The target is a TOBE domain-containing protein from Solidesulfovibrio.

Target sequence: MPASARNAFFGQVTHVRRGTLLTEVSLRAQGGLSLASVITTESFESLLLSEGAAVTALIKPPEVLVGRENGGLHTSARNNFKGRVTSLRSDGVAVEVMGKLDGGTPMCALITAKSLTSLEIKENDEVSFFFKAVNVILSAS

Starting antibody Fv, numbered sequentially along its heavy (H:) and light (L:) chains: VH: EVQLQQSGAELARPGASVKLSCKASGYTFTNQIMQWVKQRPGQGLEWIGAILLGDGRTRYIQNFKGKATLTADKSSSTAYMQLSSLASEDSAVYYCARGPSPRFPWTMGYWGQGTSVTVSS VL: DIVMTQSPASLSMAIGEKVTIRCITSTDDDVLVNWYQQKPGEPPKLLISELSGRAPGVPSRFSSSGYGTDFVFTIENMLSEDVADYYCLQEFEGSLTFGGGTKLEIK

Co-folded model of the target and the binder:
């Protein structure tokens, strides 16, 4: 089952850590969310970004992990947001987990049906949506 | 009402240079990005590059590096594109375009009327 | 060097029919796609931005969707005023590329 929506975060750049090959961009997005993205330095320069600039961060639903009360578990995922499941759509193999993050931002993850069952995820459950900074791409707004 | 007013048609000889202008009026803002698009007669659209009006940083697609030079006058919200070493393939209509707001500075929501450049021997 | 392949190059449709135009990106990365209309002698006009939606004044019969690398633009119930050239534009981290265009005509 294909995901029906993109995860997009509209925000402003708050900090830039430029390396030789890669650049880490921190942004403040709608709902008070703080995100991190790691992109190539060439891409960063092509976007004409600087601190305060408008930017959109994108993350594909299959790259979003969903967890239960494991919020204390430290992972390499720099982006971790609490949310509440608003709907579940299944084709029997995969499940689209739709949620709303704290602050109201919609979020979508695509996971296997077995994962949904193992995690015992139901509508209205509180979950964590998390994803790695290297999987976040930045786009011109 | 936002308007992008482009300079008039250009007729040039091969090897010459021309400088096109695009002035934004109406609503303007600090992080304006002006983009340029080429369209040869009967052909599709081709993105050239962009300039951030506030500080002059530029981005070009590879095919236009060395051909197009983008500059800007921040105080008048005017962007310029100089085309150098003109050849017959540079004969086209050139459009400027700008984002509608600070939130969407890259979205080409406003377009100029186009400037025709004709290169003839 | 990201390529956006647009099809068909031309399309003849009767009034009231559904128009479908497709664009396929050469990258497996997540790209944004916007759609433009251009009538003869006029500059292009933004119809749909993936991020901000339908541009002001654009009727709801115009819509778009995407699946991975495959993007679709639809006009429900074609009208004579929809005769124009249509272009997709992909954006991926500061790289912008137009599709080749689709000339839409009345059958």
């Amino acid at each position: 089952m294909p995901a029906s929506a993109r995860n997009a975060f509209f925000g402003q750049v708050t900090h830039v850590r430029r390396g030789t090959l890669l650049t880490e961009v921190s942004l403040r997005a709608q709902g008070g969310l703080s995100l991190a993205s790691v992109i190539t330095t060439e891409s960063f320069e092509s976007l004409l970004l600087s601190e305060g600039a408008a930017v959109t961060a994108l993350i594909k639903p299959p790259e979003v992990l969903v967890g239960r009360e494991n919020g204390g578990l430290h992972t390499s995922a720099r982006n971790n947001f609490k949310g509440r499941v608003t709907s579940l759509r299944s084709d029997g193999v995969a499940v689209e987990v739709m949620g709303k993050l704290d602050g109201g931002t919609p979020m979508c993850a695509l996971i296997t049906a077995k994962s949904l069952t193992s995690l015992e995820i139901k509508e209205n459950d509180e979950v964590s949506f998390f994803f790695k900074a290297v999987n976040v791409i930045l786009s011109a707004s | 009402e936002v308007q992008l007013q482009q300079s008039g048609a250009e007729l040039a000889r091969p090897g010459a240079s021309v400088k096109l202008s695009c002035k934004a009026s109406g609503y303007t803002f600090t992080n304006q990005i002006m983009q340029w698009v080429k369209q040869r007669p009967g052909q599709g659209l081709e993105w050239i590059g962009a300039i951030l009006l506030g500080d002059g940083r530029t981005r070009y697609i590879q095919n236009f590096k060395g051909k197009a030079t983008l500059t800007a006058d921040k105080s008048s919200s005017t962007a310029y594109m100089q085309l150098s070493s003109l050849a017959s393939e540079d004969s086209a209509v050139y459009y400027c375009a700008r984002g509608p707001s600070p939130r969407f500075p890259w979205t080409m929501g406003y377009w100029g009327q186009g400037t025709s450049v004709t290169v003839s021997s | 060097d990201i390529v956006m392949t647009q099809s068909p190059a031309s399309l003849s449709m009767a009034i009231g029919e559904k128009v479908t135009i497709r664009c396929i990106t050469s990258t497996d990365d997540d790209v944004l796609v916007n759609w433009y209309q251009q009538k003869p002698g006029e500059p292009p006009k933004l119809l749909i931005s993936e991020l901000s939606g339908r541009a002001p004044g654009v009727p709801s019969r115009f819509s778009s969707s995407g699946y991975g690398t495959d993007f679709v633009f639809t006009i429900e119930n074609m009208l004579s005023e929809d005769v124009a050239d249509y272009y997709c534009l992909q954006e991926f981290e500061g790289s912008l590329t137009f599709g080749g265009g689709t000339k839409l005509e009345i059958k």

All structures and binding outcomes here are computed predictions, untested by experiment.

Is predicted binding impaired by H:Leu52Asp? No, it's preserved. This CDR-H2 residue only grazes the target's Leu48, as leucine or as aspartate, which may be why it tolerates a charge. The starting antibody remains the working design.

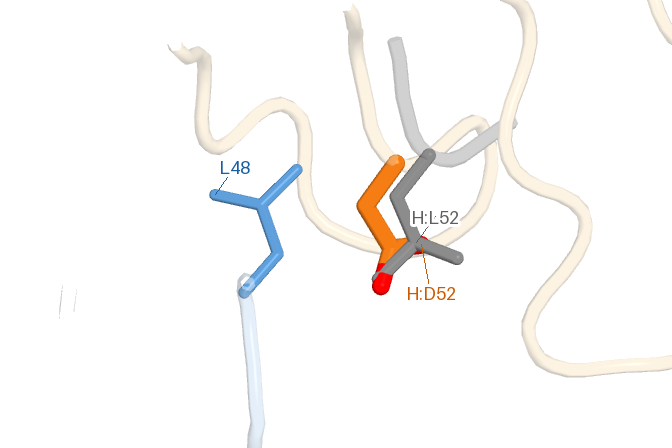
H:Leu52Asp beside Leu48, with the old side chain in gray, the new one in orange and target residues in blue. Here and below, any dashes link polar atoms that lie close in one sampled model; the text goes by what most predictions agree on, which may be fewer bonds.

How does the L:Glu93Asp variant fare against the working design? It is predicted to fare far worse. In CDR-L3, glutamate lies against the target's Ile39 and hydrogen-bonds to Ser43. Aspartate keeps the charge but is one carbon shorter, so it may fall short of these partners. That explanation is tentative, because the variant has no reliable modelled pose.

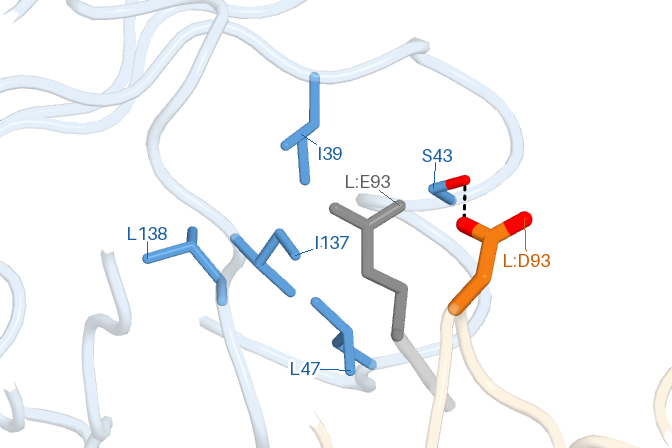
L:Glu93Asp with target residues Ile39, Ser43, Leu47, Ile137 and Leu138.

Is the L:Asp30Tyr variant a stronger binder than the working design? Yes, it is predicted to be stronger. The CDR-L1 aspartate forms a salt bridge with the target's Arg6 and touches Lys60. Tyrosine hydrogen-bonds to Arg6 and packs against Arg6, Leu58, Ile59, Lys60 and Ile137. Covering this largely nonpolar patch seems worth more than the salt bridge. The edit joins the working design.

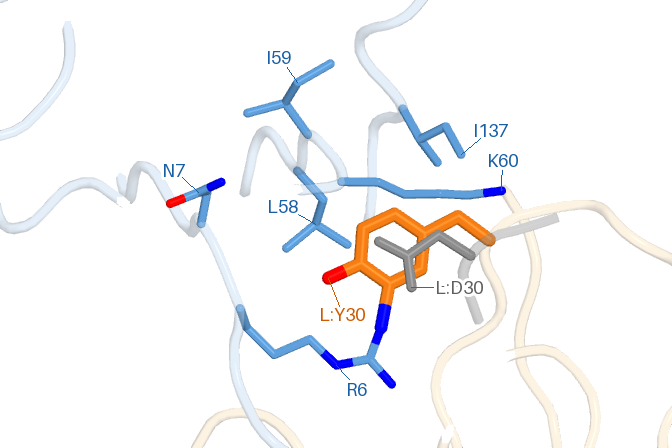
L:Asp30Tyr with target residues Arg6, Leu58, Ile59, Lys60 and Ile137.

Does L:Phe92Glu impair predicted binding? Yes, it does. The CDR-L3 phenylalanine rests on the target's Ile137, whereas glutamate finds no lasting partner, and L:Tyr30 loses touch with Ile137 too. A carboxylate is probably a poor cover for that hydrophobic side chain.

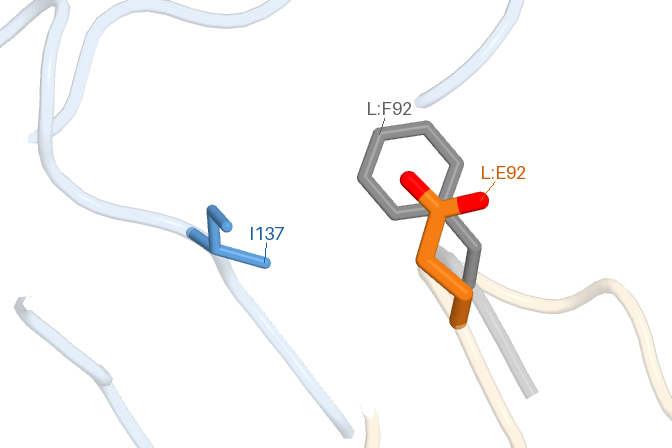
L:Phe92Glu beside the target's Ile137.

How does L:Glu93Gln compare with the working design? It fares better in the prediction. By now, the glutamate packs against the target's Ile39, Ser43, Leu47 and Ile137, with hydrogen bonds to Ser43 and the Leu138 backbone. Glutamine keeps all of this and also packs against Leu138. A neutral amide of the same length is probably easier to bury among these nonpolar residues. The edit is carried forward.

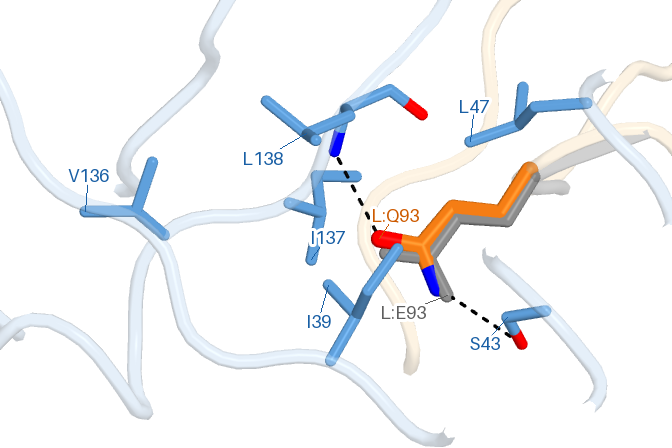
L:Glu93Gln with target residues Ile39, Ser43, Leu47, Ile137 and Leu138.

Is the L:Gln93Lys variant expected to bind more strongly than the working design? No, far more weakly. Lysine gives up glutamine's hydrogen bonds and packing, and merely brushes the target's Ser43 and Ser46. Neighboring L:Phe92 also loses Ile137. Taken together, the variants here suggest a site that needs glutamine's length and prefers no charge.

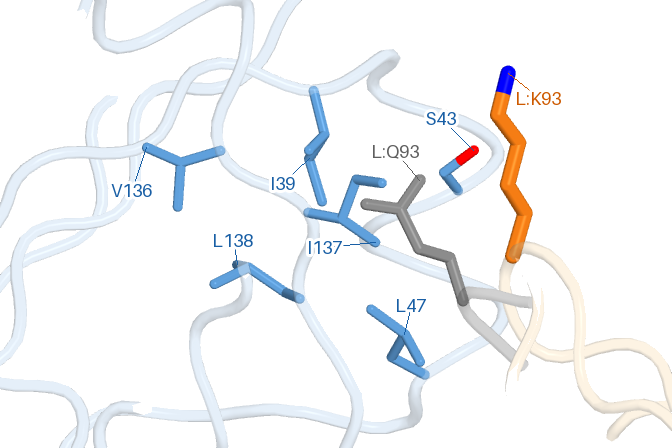
L:Gln93Lys with target residues Ile39, Ser43, Leu47, Ile137 and Leu138.

Is modelled binding impaired by H:Thr58Val? No, it holds about steady. The edit swaps a hydroxyl for a methyl group in CDR-H2. Both residues make only glancing contact with the target's Leu48, so there seems little to gain or lose. Threonine stays.

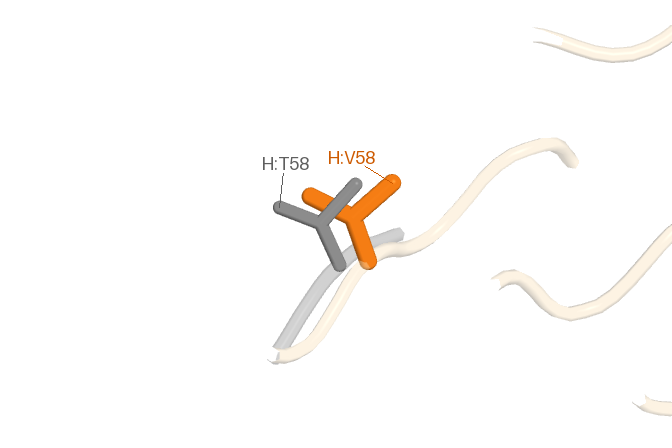
H:Thr58Val, with no target residue near enough to be drawn.

How does the L:Tyr30Phe variant fare against the working design? It is predicted to fare about equally. Removing the hydroxyl costs the hydrogen bond to the target's Arg6, but the ring still packs against Arg6, Leu58, Ile59, Lys60 and Ile137. This suggests that the ring supplies most of tyrosine's benefit. The working design keeps tyrosine.

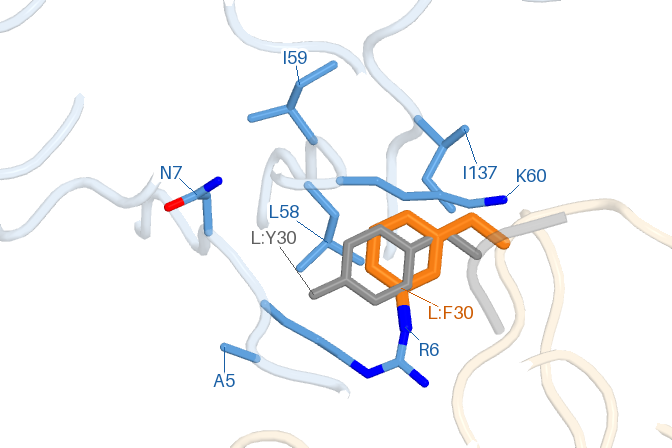
L:Tyr30Phe with target residues Arg6, Leu58, Ile59, Lys60 and Ile137.

Does L:Gly94Leu make a stronger binder than the working design? No, it is predicted to be far weaker. This CDR-L3 glycine just skims the target's Ser46 and Leu47. Leucine might crowd that helix, or disfavor a loop shape that glycine allows. The variant's placement on the target is too uncertain to settle the cause.

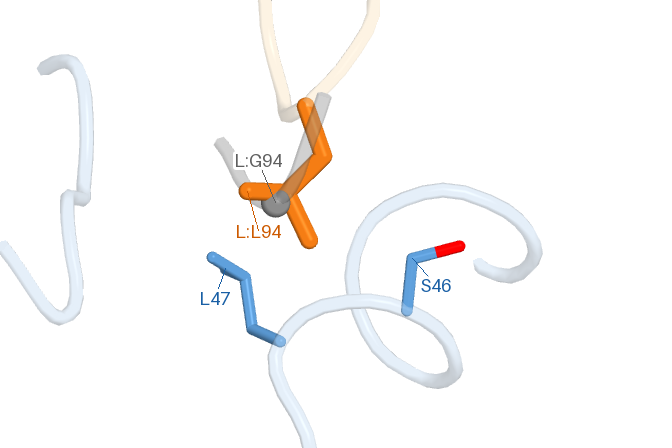
L:Gly94Leu beside the target's Ser46 and Leu47.

Is predicted binding impaired by H:Arg57Asn? Yes, it's impaired. From CDR-H2, arginine lies along the target's Leu48 and hydrogen-bonds to Ser50 and the Leu49 backbone. Asparagine retains only faint contact with Leu48. Although it can also form hydrogen bonds, it appears too short to reach this loop.

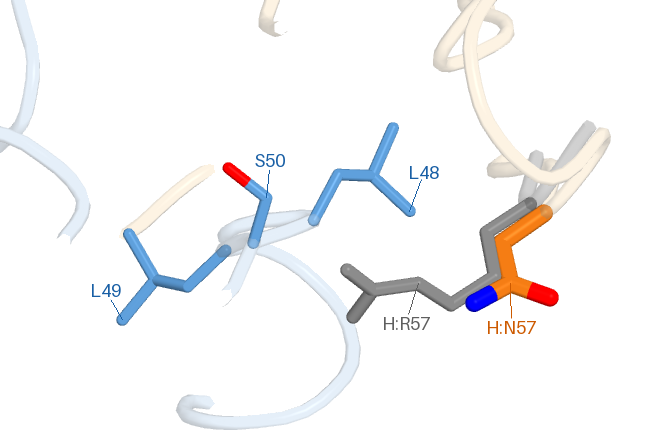
H:Arg57Asn with target residues Leu48, Leu49 and Ser50.

Briefly, how does the H:Arg103Asn variant compare with the working design? It fares about the same in the prediction. The CDR-H3 arginine packs against the target's Phe10, while asparagine only brushes Ala54 and Ala140. The lost contact may matter little because H:Phe104 and L:Leu51 also cover Phe10 in the working design. The edit is not kept.

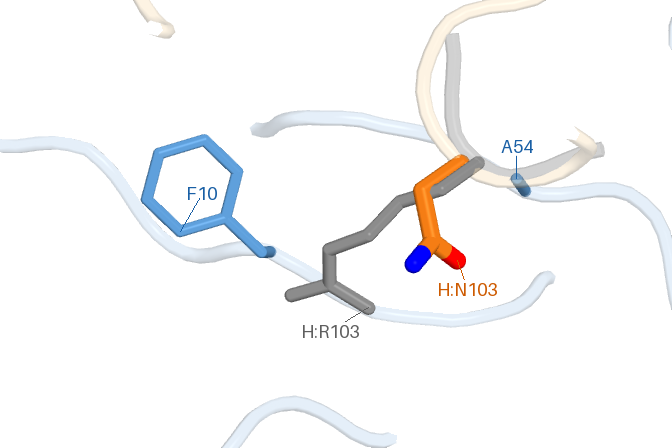
H:Arg103Asn with the target's Phe10 and Ala54.

Is the L:Leu51His variant a stronger binder than the working design? No, it is expected to be weaker. Both residues pack from CDR-L2 against the target's Phe10 and Thr56, so the local contacts do not explain the drop. The more polar histidine may suit that surface less well. Elsewhere, losses include the packing of L:Gln93 against Ile39 and Leu138.

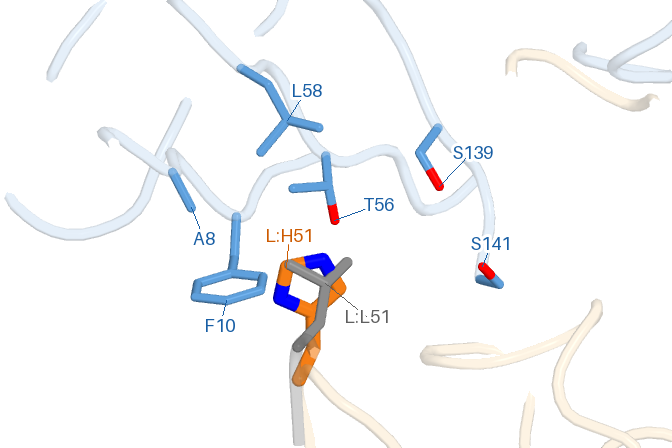
L:Leu51His with target residues Phe10, Thr56 and Leu58.

Does the reversion L:Tyr30Asp impair predicted binding? Yes, it does. Aspartate restores the salt bridge with the target's Arg6 and touches Lys60 and Ile137, but no longer covers Leu58 or Ile59. With L:Gln93 now present, an aromatic ring still seems to serve this patch better than a complementary charge.

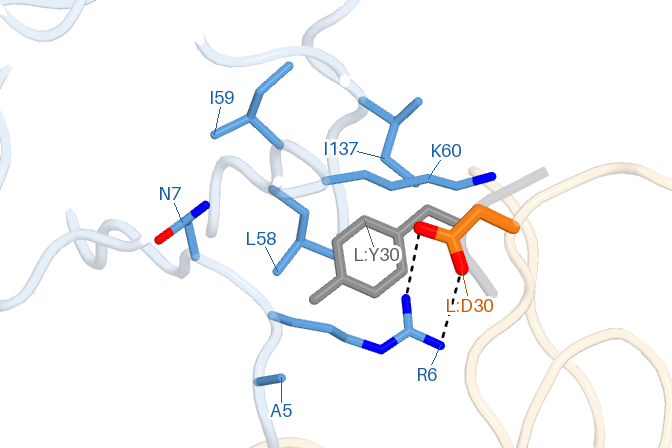
L:Tyr30Asp with target residues Arg6, Leu58, Ile59, Lys60 and Ile137.

How does the H:Trp106Arg variant fare against the working design? It is predicted to fare better. The CDR-H3 tryptophan packs against the target's Leu47, Leu48, Ala140 and Ser141 and hydrogen-bonds to the Leu47 backbone. Arginine keeps the packing only at Ala140, but hydrogen-bonds to the backbones of both Ser46 and Leu47. The main-chain hydrogen bond with Ala140 survives. Ser46 and Leu47 end a helix, where exposed carbonyls plausibly welcome a positively charged donor. The edit enters the working design.

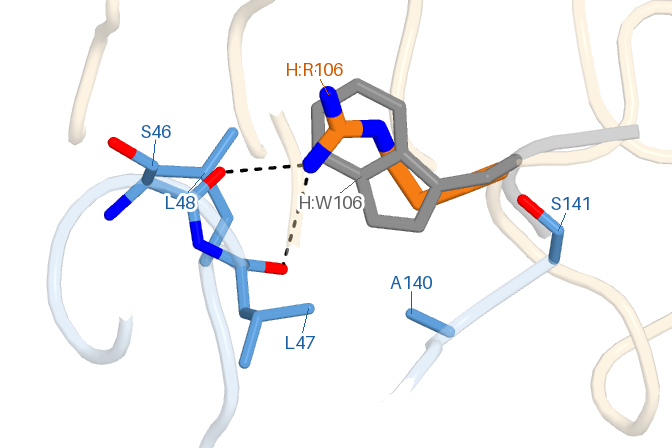
H:Trp106Arg with target residues Ser46, Leu47, Leu48, Ala140 and Ser141.

Is the L:Asp28Glu variant expected to bind more strongly than the working design? No, about equally. This CDR-L1 aspartate hydrogen-bonds to the target's Lys60 through its own backbone. With glutamate that bond disappears and only marginal contact remains, suggesting that it contributes little. Aspartate stays.

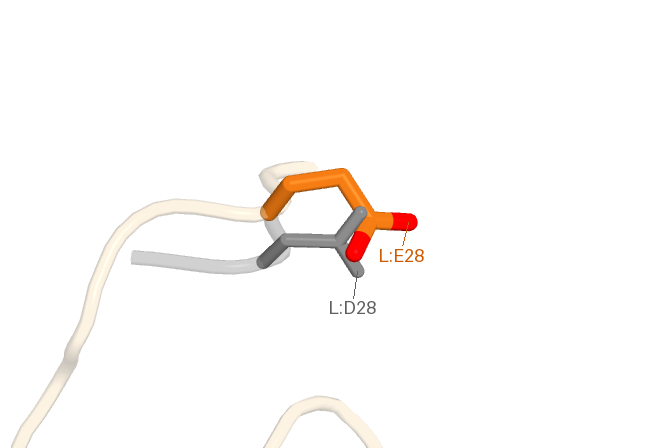
L:Asp28Glu, with no target residue close enough to appear.

Is predicted binding impaired by L:Glu91Thr? Yes, severely. The CDR-L3 glutamate hydrogen-bonds to the target's Ser139, whereas the shorter threonine scarcely reaches Ser139 or Ala140. Heavy-chain contacts shift too: some form, but H:Ile33 loses Leu48, H:Arg57 loses Ser50 and H:Pro105 loses Ala140. The glutamate may therefore help position the whole antibody.

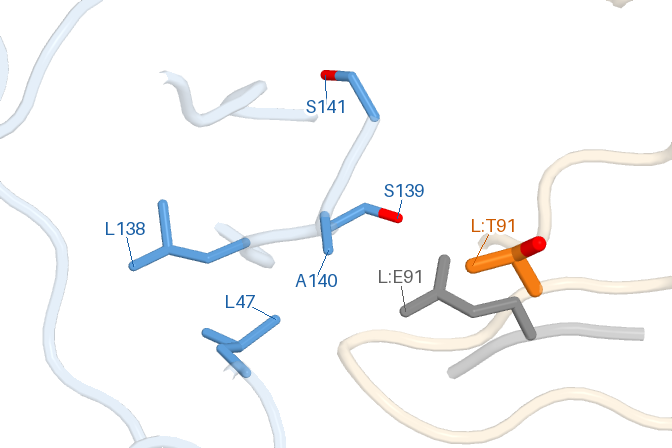
L:Glu91Thr with target residues Leu138, Ser139 and Ala140.

The best design overall combines L:Asp30Tyr, L:Glu93Gln and H:Trp106Arg. Its modelled interface is confident, and it is predicted to bind far better than the starting antibody.

Final sequence: VH: EVQLQQSGAELARPGASVKLSCKASGYTFTNQIMQWVKQRPGQGLEWIGAILLGDGRTRYIQNFKGKATLTADKSSSTAYMQLSSLASEDSAVYYCARGPSPRFPRTMGYWGQGTSVTVSS VL: DIVMTQSPASLSMAIGEKVTIRCITSTDDYVLVNWYQQKPGEPPKLLISELSGRAPGVPSRFSSSGYGTDFVFTIENMLSEDVADYYCLQEFQGSLTFGGGTKLEIK

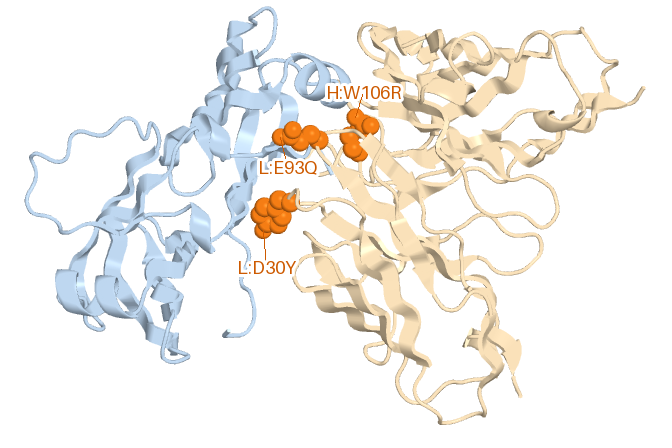
The final complex, with the target in pale blue, the binder in pale orange and the side chains that differ from the start as orange spheres.

For this target, the predictions favor hydrophobic cover on its strands: an aromatic ring at L:30 over Leu58, Ile59 and Ile137, phenylalanine at L:92 against Ile137, and leucine at L:51 against Phe10 and Thr56.

They also favor polar side chains with the reach to meet their partners. Glutamine at L:93 links the target's Ser43 and Leu138, and glutamate at L:91 holds Ser139. Arginine at H:106 meets the backbone of Ser46 and Leu47, while arginine at H:57 engages the loop from Leu48 to Ser50. H:52, H:58, H:103 and L:28 look more forgiving, though each is tested with only one replacement.

The predictions argue most strongly against aspartate or lysine at L:93, shortening L:91 to threonine, and replacing the L:94 glycine with bulky leucine. They also disfavor acidic residues at L:30 and L:92, histidine at L:51, and a short asparagine at H:57.